# Side-chain swaps in a minibinder against a nucleotidyltransferase domain protein

The target was a polymerase beta nucleotidyltransferase domain-containing protein from Gammaproteobacteria.

Target sequence: MNQKHTLNALKKLAESDASIEVVWLYGSRAKGTADADSDFDLAIAFQSLPENRASYFTEDLAFQWMEQVNVKISIVDINQIPIPLAYNIIEEGEIIMSANPLRIHSEQSRVWSLWEEYRYEYLKNRA

Starting binder sequence: SEPAEVAAFQRQGQEVMDLLRAGETPEGFAKLMRLRQIAEESPNPGLSQAFDELMPDVFDYLEQ

The two are predicted to dock like this:
Amino acid sequence: MNQKHTLNALKKLAESDASIEVVWLYGSRAKGTADADSDFDLAIAFQSLPENRASYFTEDLAFQWMEQVNVKISIVDINQIPIPLAYNIIEEGEIIMSANPLRIHSEQSRVWSLWEEYRYEYLKNRA
Amino acid sequence: SEPAEVAAFQRQGQEVMDLLRAGETPEGFAKLMRLRQIAEESPNPGLSQAFDELMPDVFDYLEQ
Repeated sequence: MNQKHTLNALKKLAESDASIEVVWLYGSRAKGTADADSDFDLAIAFQSLPENRASYFTEDLAFQWMEQVNVKISIVDINQIPIPLAYNIIEEGEIIMSANPLRIHSEQSRVWSLWEEYRYEYLKNRA
Repeated sequence: SEPAEVAAFQRQGQEVMDLLRAGETPEGFAKLMRLRQIAEESPNPGLSQAFDELMPDVFDYLEQ
């Protein structure tokens, strides 16, 4: 299954899940450096959900999607990853599905602010 | 020995950059965060210095 067909299938899976507002593709598949065995690395902005969601929720979701599209998938919650990774995803990731375009802008603003703080705190001890 | 520990840490830092440049970004950033923790917890000040020398490459990667 080529990457275009896989991304279309992933888009449809995301559209069928009301808890998903935005999906980014990142990593080697987004950068064009992937080989045939490379994972589809996905970051998801979920609709607000109870704070007690199981810590392996995204792993379960990735497994369910892998069963349907027959490729390796990893899923992270855009709100539960390290700041440098979130910044990379916002800046270089490809949006493959959006059910709430305003969420794209709000995540960009959040991540840019956190990244600026992260950079500032790091660099001030080197000046 | 402390110099050997620093050299090994620097090789791990290069592996982070190799992963990021290859687009293996989940693995690259996870390793970066582990190296940061190792440097913060180590009594060897050379590790903190090595981590500080790595971060400009990370910033360049992220902002290009």

All structures and binding outcomes described here were predicted by computation, and none was measured.

## Trial 1: P26R

P26, in the binder's second helix, rested against target Y26 and D41. With arginine in its place, the modelled interface improved greatly, and this variant became the incumbent.

R26 kept the contact with target Y26, formed salt bridges with D39 and D41, and both packed against and hydrogen-bonded to S74. Binder E27 no longer sat near target D39, although binder E24 now approached the like-charged D41. The gain probably came from giving this acidic patch a long, positively charged partner.

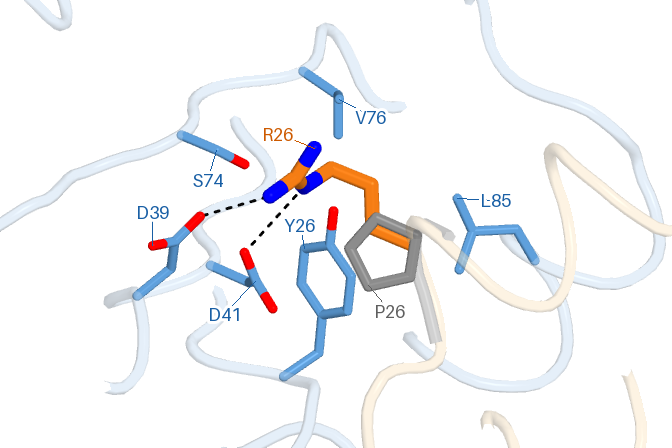
P26R near target Y26, D39, D41 and S74, with the old side chain in gray, the new one in orange and target residues in blue. Here and below, any dashes link polar atoms that lie close in one sampled model; the text counts only contacts that most of the models share.

## Trial 2: L20E

L20, in the binder's first helix, had no consistent contact with the target. The predicted effect of glutamate there was strongly negative, so leucine stayed.

The variant could not be placed on the target with confidence, and contacts do not explain the loss. One possibility is that leucine supported the binder's own fold, a role that a charged side chain fills poorly.

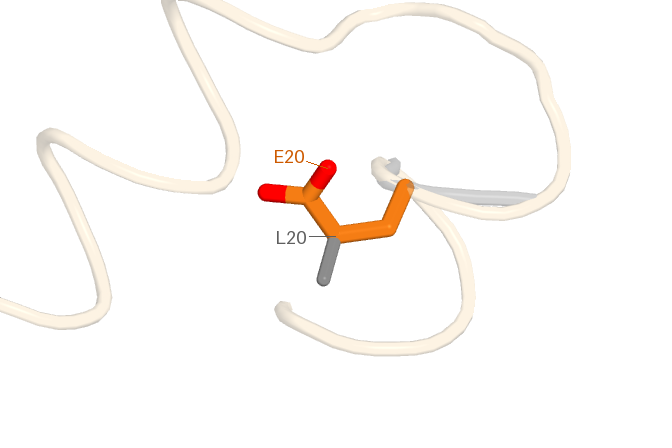
L20E on the binder, with no target residue near enough to be drawn.

## Trial 3: L62F

In the binder's third helix, L62 nestled among target P84, Y87, N88 and W115. Phenylalanine made the modelled interaction weaker and was not kept.

The ring touched the same target residues. Elsewhere, binder T25 gained packing and a hydrogen bond with target N88, while binder E63 lost its hydrogen bond to target W115. The extra bulk may have shifted the binder at a site that leucine already filled.

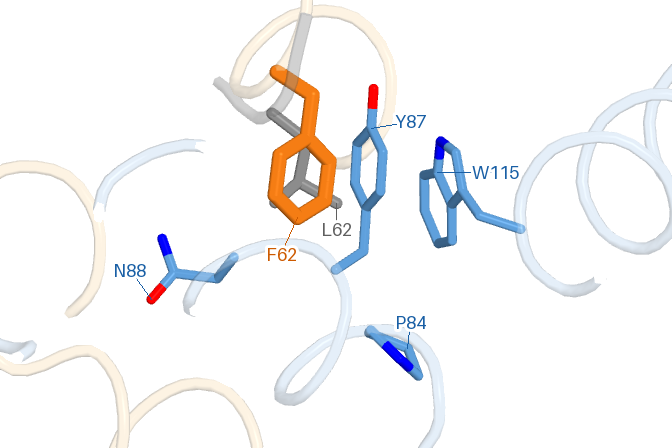
L62F among target P84, Y87, N88 and W115.

## Trial 4: E63L

E63, near the end of the binder's third helix, lay against target W115 and R119, with a hydrogen bond to the first and a salt bridge to the second. The modelled interface deteriorated sharply with leucine, and the incumbent stood.

No reliable binding arrangement emerged. Leucine can form neither polar bond, which suggests that the carboxylate helped anchor this end of the helix.

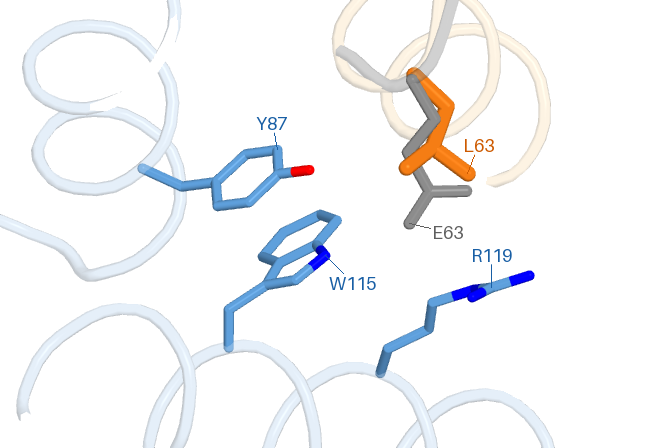
E63L beside target Y87, W115 and R119.

## Trial 5: R26F

Binder R26 paired with target D39 and D41 and also touched Y26 and S74. The phenylalanine variant was inferior by the score, so arginine remained.

F26 lay against target V76 and L85 instead, and binder T25 picked up a contact with target Y26. The like-charge pairing of binder E24 with target D41 disappeared. Apparently these benefits could not repay the lost salt bridges and the hydrogen bond to target S74.

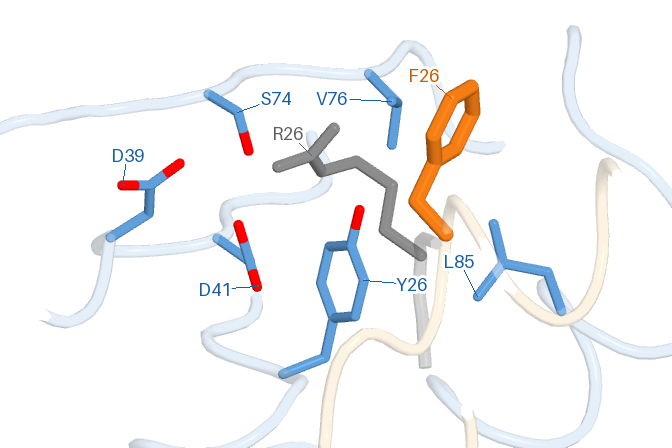
R26F with target D39, D41, S74, V76 and L85.

## Trial 6: F59E

F59, on the binder's third helix, pressed against target W115, R119 and Y122. Glutamate had a large negative predicted effect and was dropped.

The model gave no trustworthy placement for this variant. Although an acid might seem a natural partner for target R119, the aromatic rings and the arginine's hydrocarbon stem probably form a surface that needs nonpolar cover.

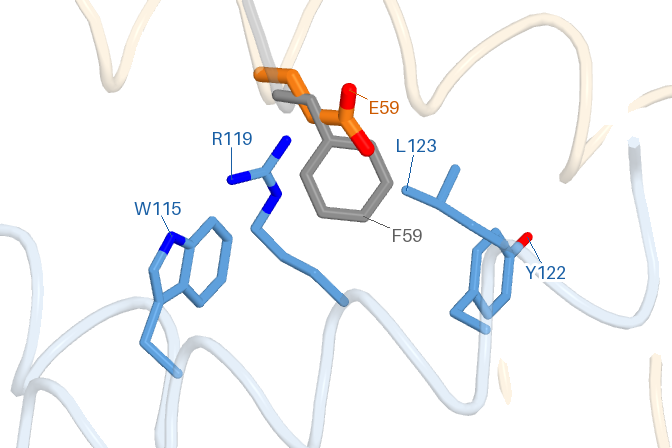
F59E facing target W115, R119, Y122 and L123.

## Trial 7: D52I

In the incumbent, D52 of the third helix was linked to target Y122 by a backbone hydrogen bond. The modelled interaction got weaker with isoleucine, and aspartate was retained.

I52 preserved that bond and added packing against target R126. Aspartate had formed a salt bridge with R126 in the starting design, so a negative charge may suit this neighborhood better than a branched hydrocarbon.

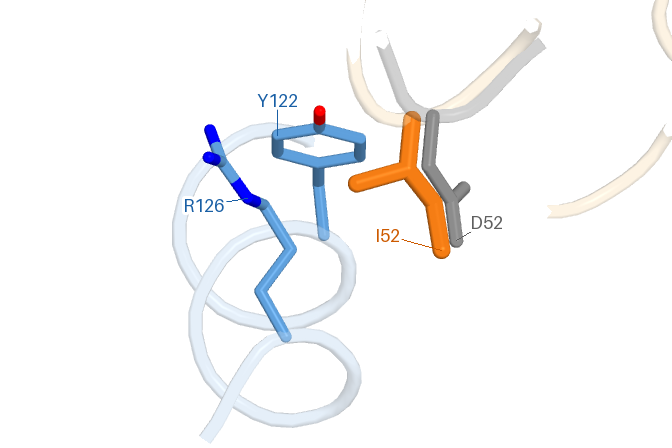
D52I next to target Y122 and R126.

## Trial 8: E63W

Tryptophan replaced binder E63, the hydrogen-bond partner of target W115 and salt-bridge partner of R119. By the score, the result was far inferior to the incumbent, which stayed in place.

The predicted complex was too uncertain for contacts to be read. Tryptophan can in principle stack on an arginine, but that evidently did not substitute for the negative charge.

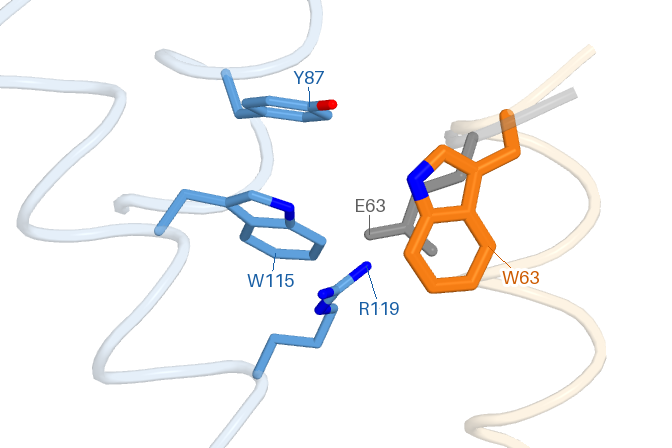
E63W alongside target Y87, W115 and R119.

## Trial 9: E63F

This swap put phenylalanine at binder position 63, where glutamate bonded to target W115 and R119. The modelled interface deteriorated severely, and E63 was kept.

Again the binder found no dependable position. With an aliphatic side chain and two different rings faring alike, the likeliest cause was the missing carboxylate rather than the shape of its replacement.

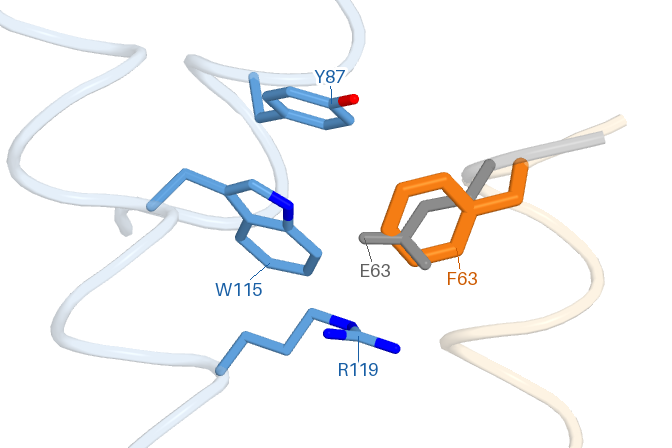
E63F close to target Y87, W115 and R119.

## Trial 10: F59I

The ring of binder F59, lying on target W115, R119 and Y122, was exchanged for isoleucine. The modelled interaction got stronger, making P26R + F59I the incumbent.

I59 still touched target W115 and R119 but met L123 in place of Y122. Binder T25 gained packing on target Y26, and binder E24 was no longer close to target D41. Taken with F59E, this suggests that the site favors nonpolar character, with a compact branched side chain fitting better than a ring.

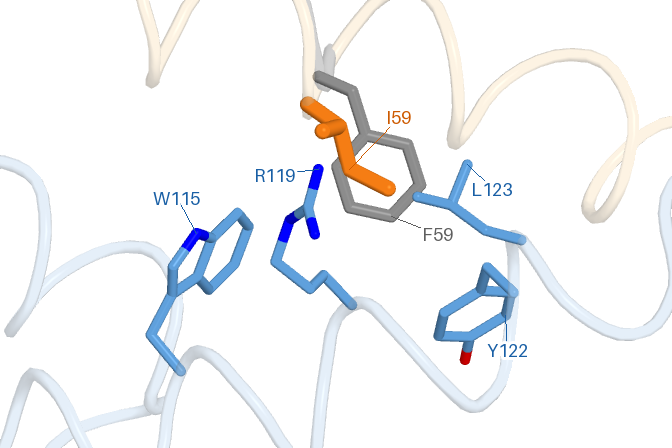
F59I against target W115, R119, Y122 and L123.

## Trial 11: Y61R

Y61, in the binder's third helix, hydrogen-bonded to target K31. The predicted effect of arginine was roughly neutral, and tyrosine stayed.

R61 made a salt bridge with target E92 but also brought its positive charge near K31. The new attraction plausibly just offset that repulsion and the lost hydrogen bond.

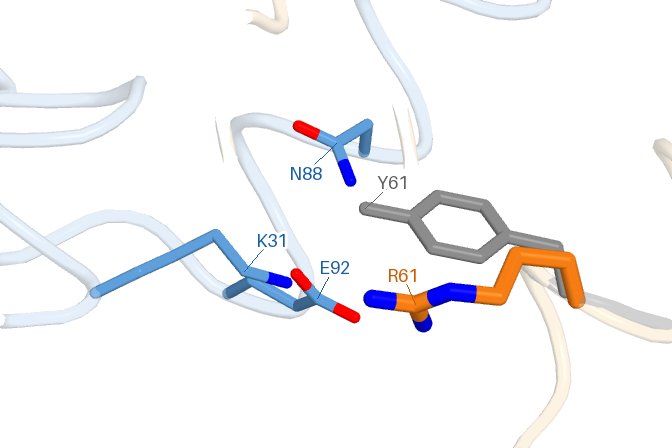
Y61R near target K31, N88 and E92.

## Trial 12: M55E

Binder M55, also in the third helix, leaned on the rings of target Y118 and Y122. With glutamate the modelled interface deteriorated, so methionine was carried forward.

E55 hydrogen-bonded to target Y118 and still touched Y122. However, binder F51 lost its packing on target Y122, as did binder I59 on target L123. A charge here seems to have loosened the surrounding hydrophobic cluster, costing more than the hydrogen bond returned.

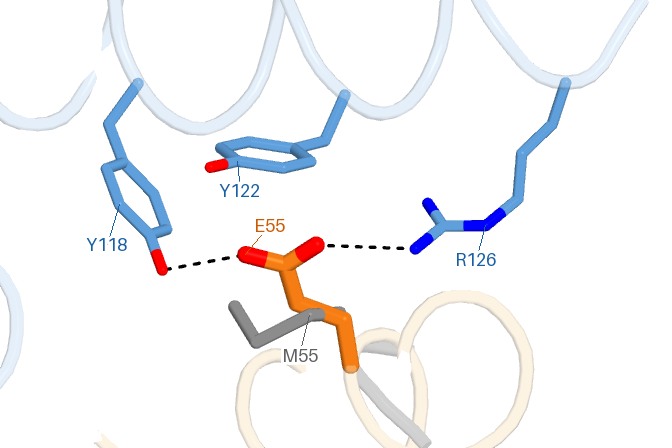
M55E with target Y118, Y122 and R126.

## Trial 13: E63R

In this incumbent, binder E63 touched target Y87 while keeping its hydrogen bond to W115 and salt bridge with R119. Reversing the charge made the modelled interaction much weaker, and the swap was discarded.

R63 made no lasting contact with the target. It was probably repelled by target R119 and could not accept a hydrogen bond from W115, consistent with the need for an acid inferred earlier.

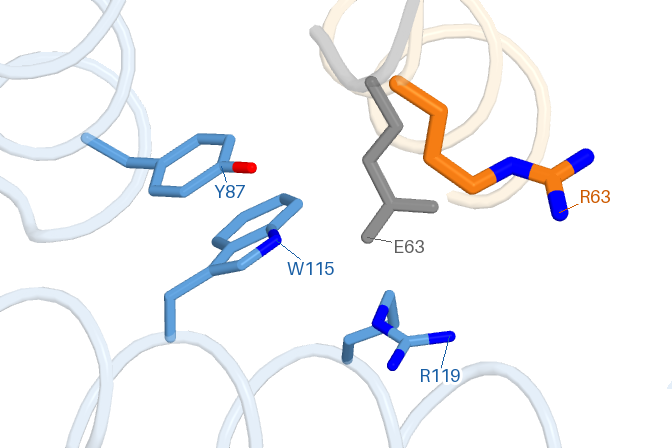
E63R by target Y87, W115 and R119.

## Trial 14: R26Y

Tyrosine took the place of binder R26, which engaged target D39, D41, S74 and Y26. The predicted effect was negative, leaving the incumbent unchanged.

Like phenylalanine before it, the new ring settled on target V76 and L85. Its hydroxyl recovered none of arginine's polar bonds, which points again to positive charge as the valuable feature here.

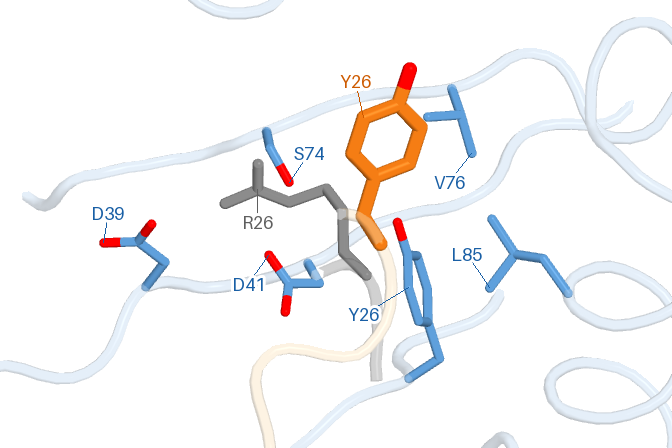
R26Y on the binder, with target Y26, D39, D41, V76 and L85.

## Trial 15: P56L

P56 sat within the binder's third helix and touched target R126. The leucine variant was superior by the score, so P26R + F59I + P56L became the incumbent.

L56 only grazed target Y122 and L123, so direct contacts hardly explain the gain. Proline lacks the backbone NH needed for helical hydrogen bonding, and replacing it may have steadied the helix that carries much of the interface.

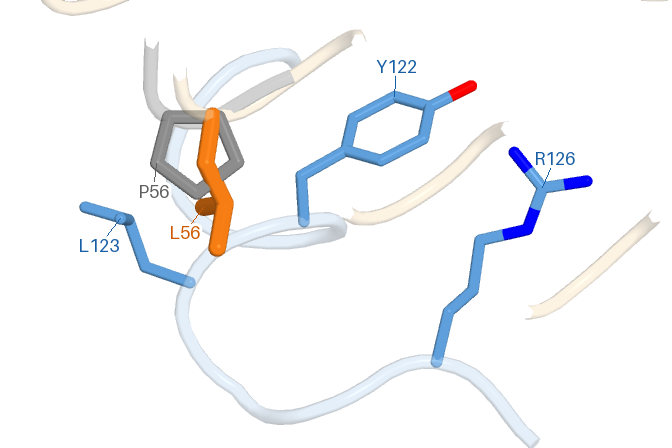
P56L beside target Y122, L123 and R126.

## Trial 16: E24M

E24, in the loop between the binder's first two helices, just brushed target S28. Methionine left the modelled interaction essentially unchanged and was not adopted.

M24 had no persistent target contact, although binder R26 gained packing against target Y26. The side chain at position 24 probably contributed little in either form.

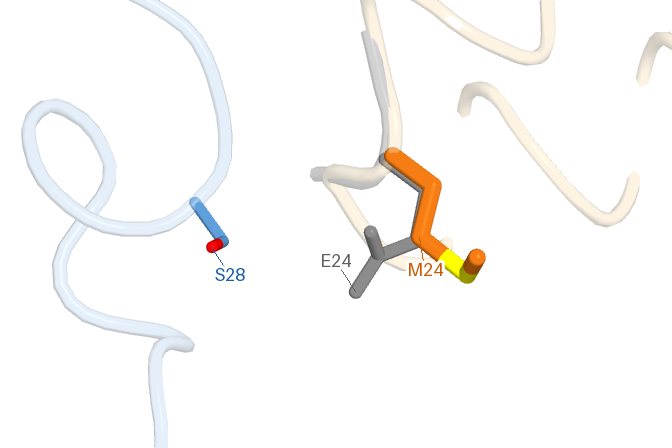
E24M near target S28.

## The best design

The best design overall carried P26R + F59I + P56L. It was far superior to the start by the score, and its interface was predicted with confidence.

Final binder sequence: SEPAEVAAFQRQGQEVMDLLRAGETREGFAKLMRLRQIAEESPNPGLSQAFDELMLDVIDYLEQ

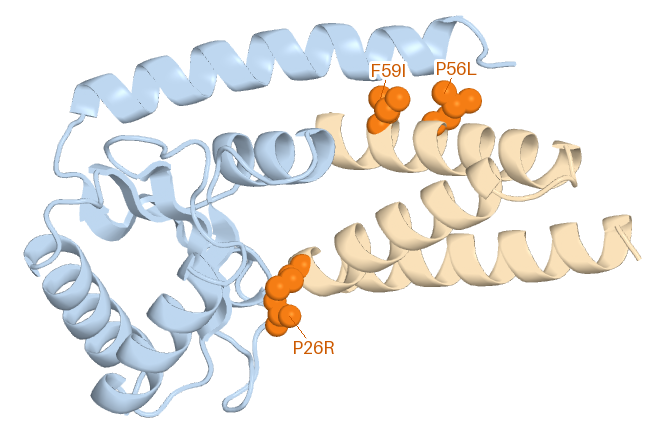
The whole final complex, with the target in pale blue, the binder in pale orange and the side chains changed by P26R + F59I + P56L as orange spheres.

## What this target wants from a binder

The predictions favored two charged anchors. One was arginine at binder position 26, facing target D39, D41 and S74. The other was glutamate at binder position 63, facing target W115 and R119. Aspartate at binder position 52, near target R126, was also preferred to isoleucine.

They also favored nonpolar side chains of moderate size along the third helix: binder M55 on target Y118 and Y122, binder I59 on target W115 and R119, and binder L62 among target P84, Y87, N88 and W115. Leucine was preferred at binder positions 20 and 56, perhaps for the sake of the fold.

Binder T25, F29, M33 and F51 added packing, and A22 and G23 made backbone hydrogen bonds, but none of these was varied. Binder positions 24 and 61 each tolerated the one swap tried.

By these predictions, a binder should avoid losing the acid at 63, placing glutamate at 20, 55 or 59, using aromatic rings at 26, 59 or 62, and keeping proline at 26 or 56.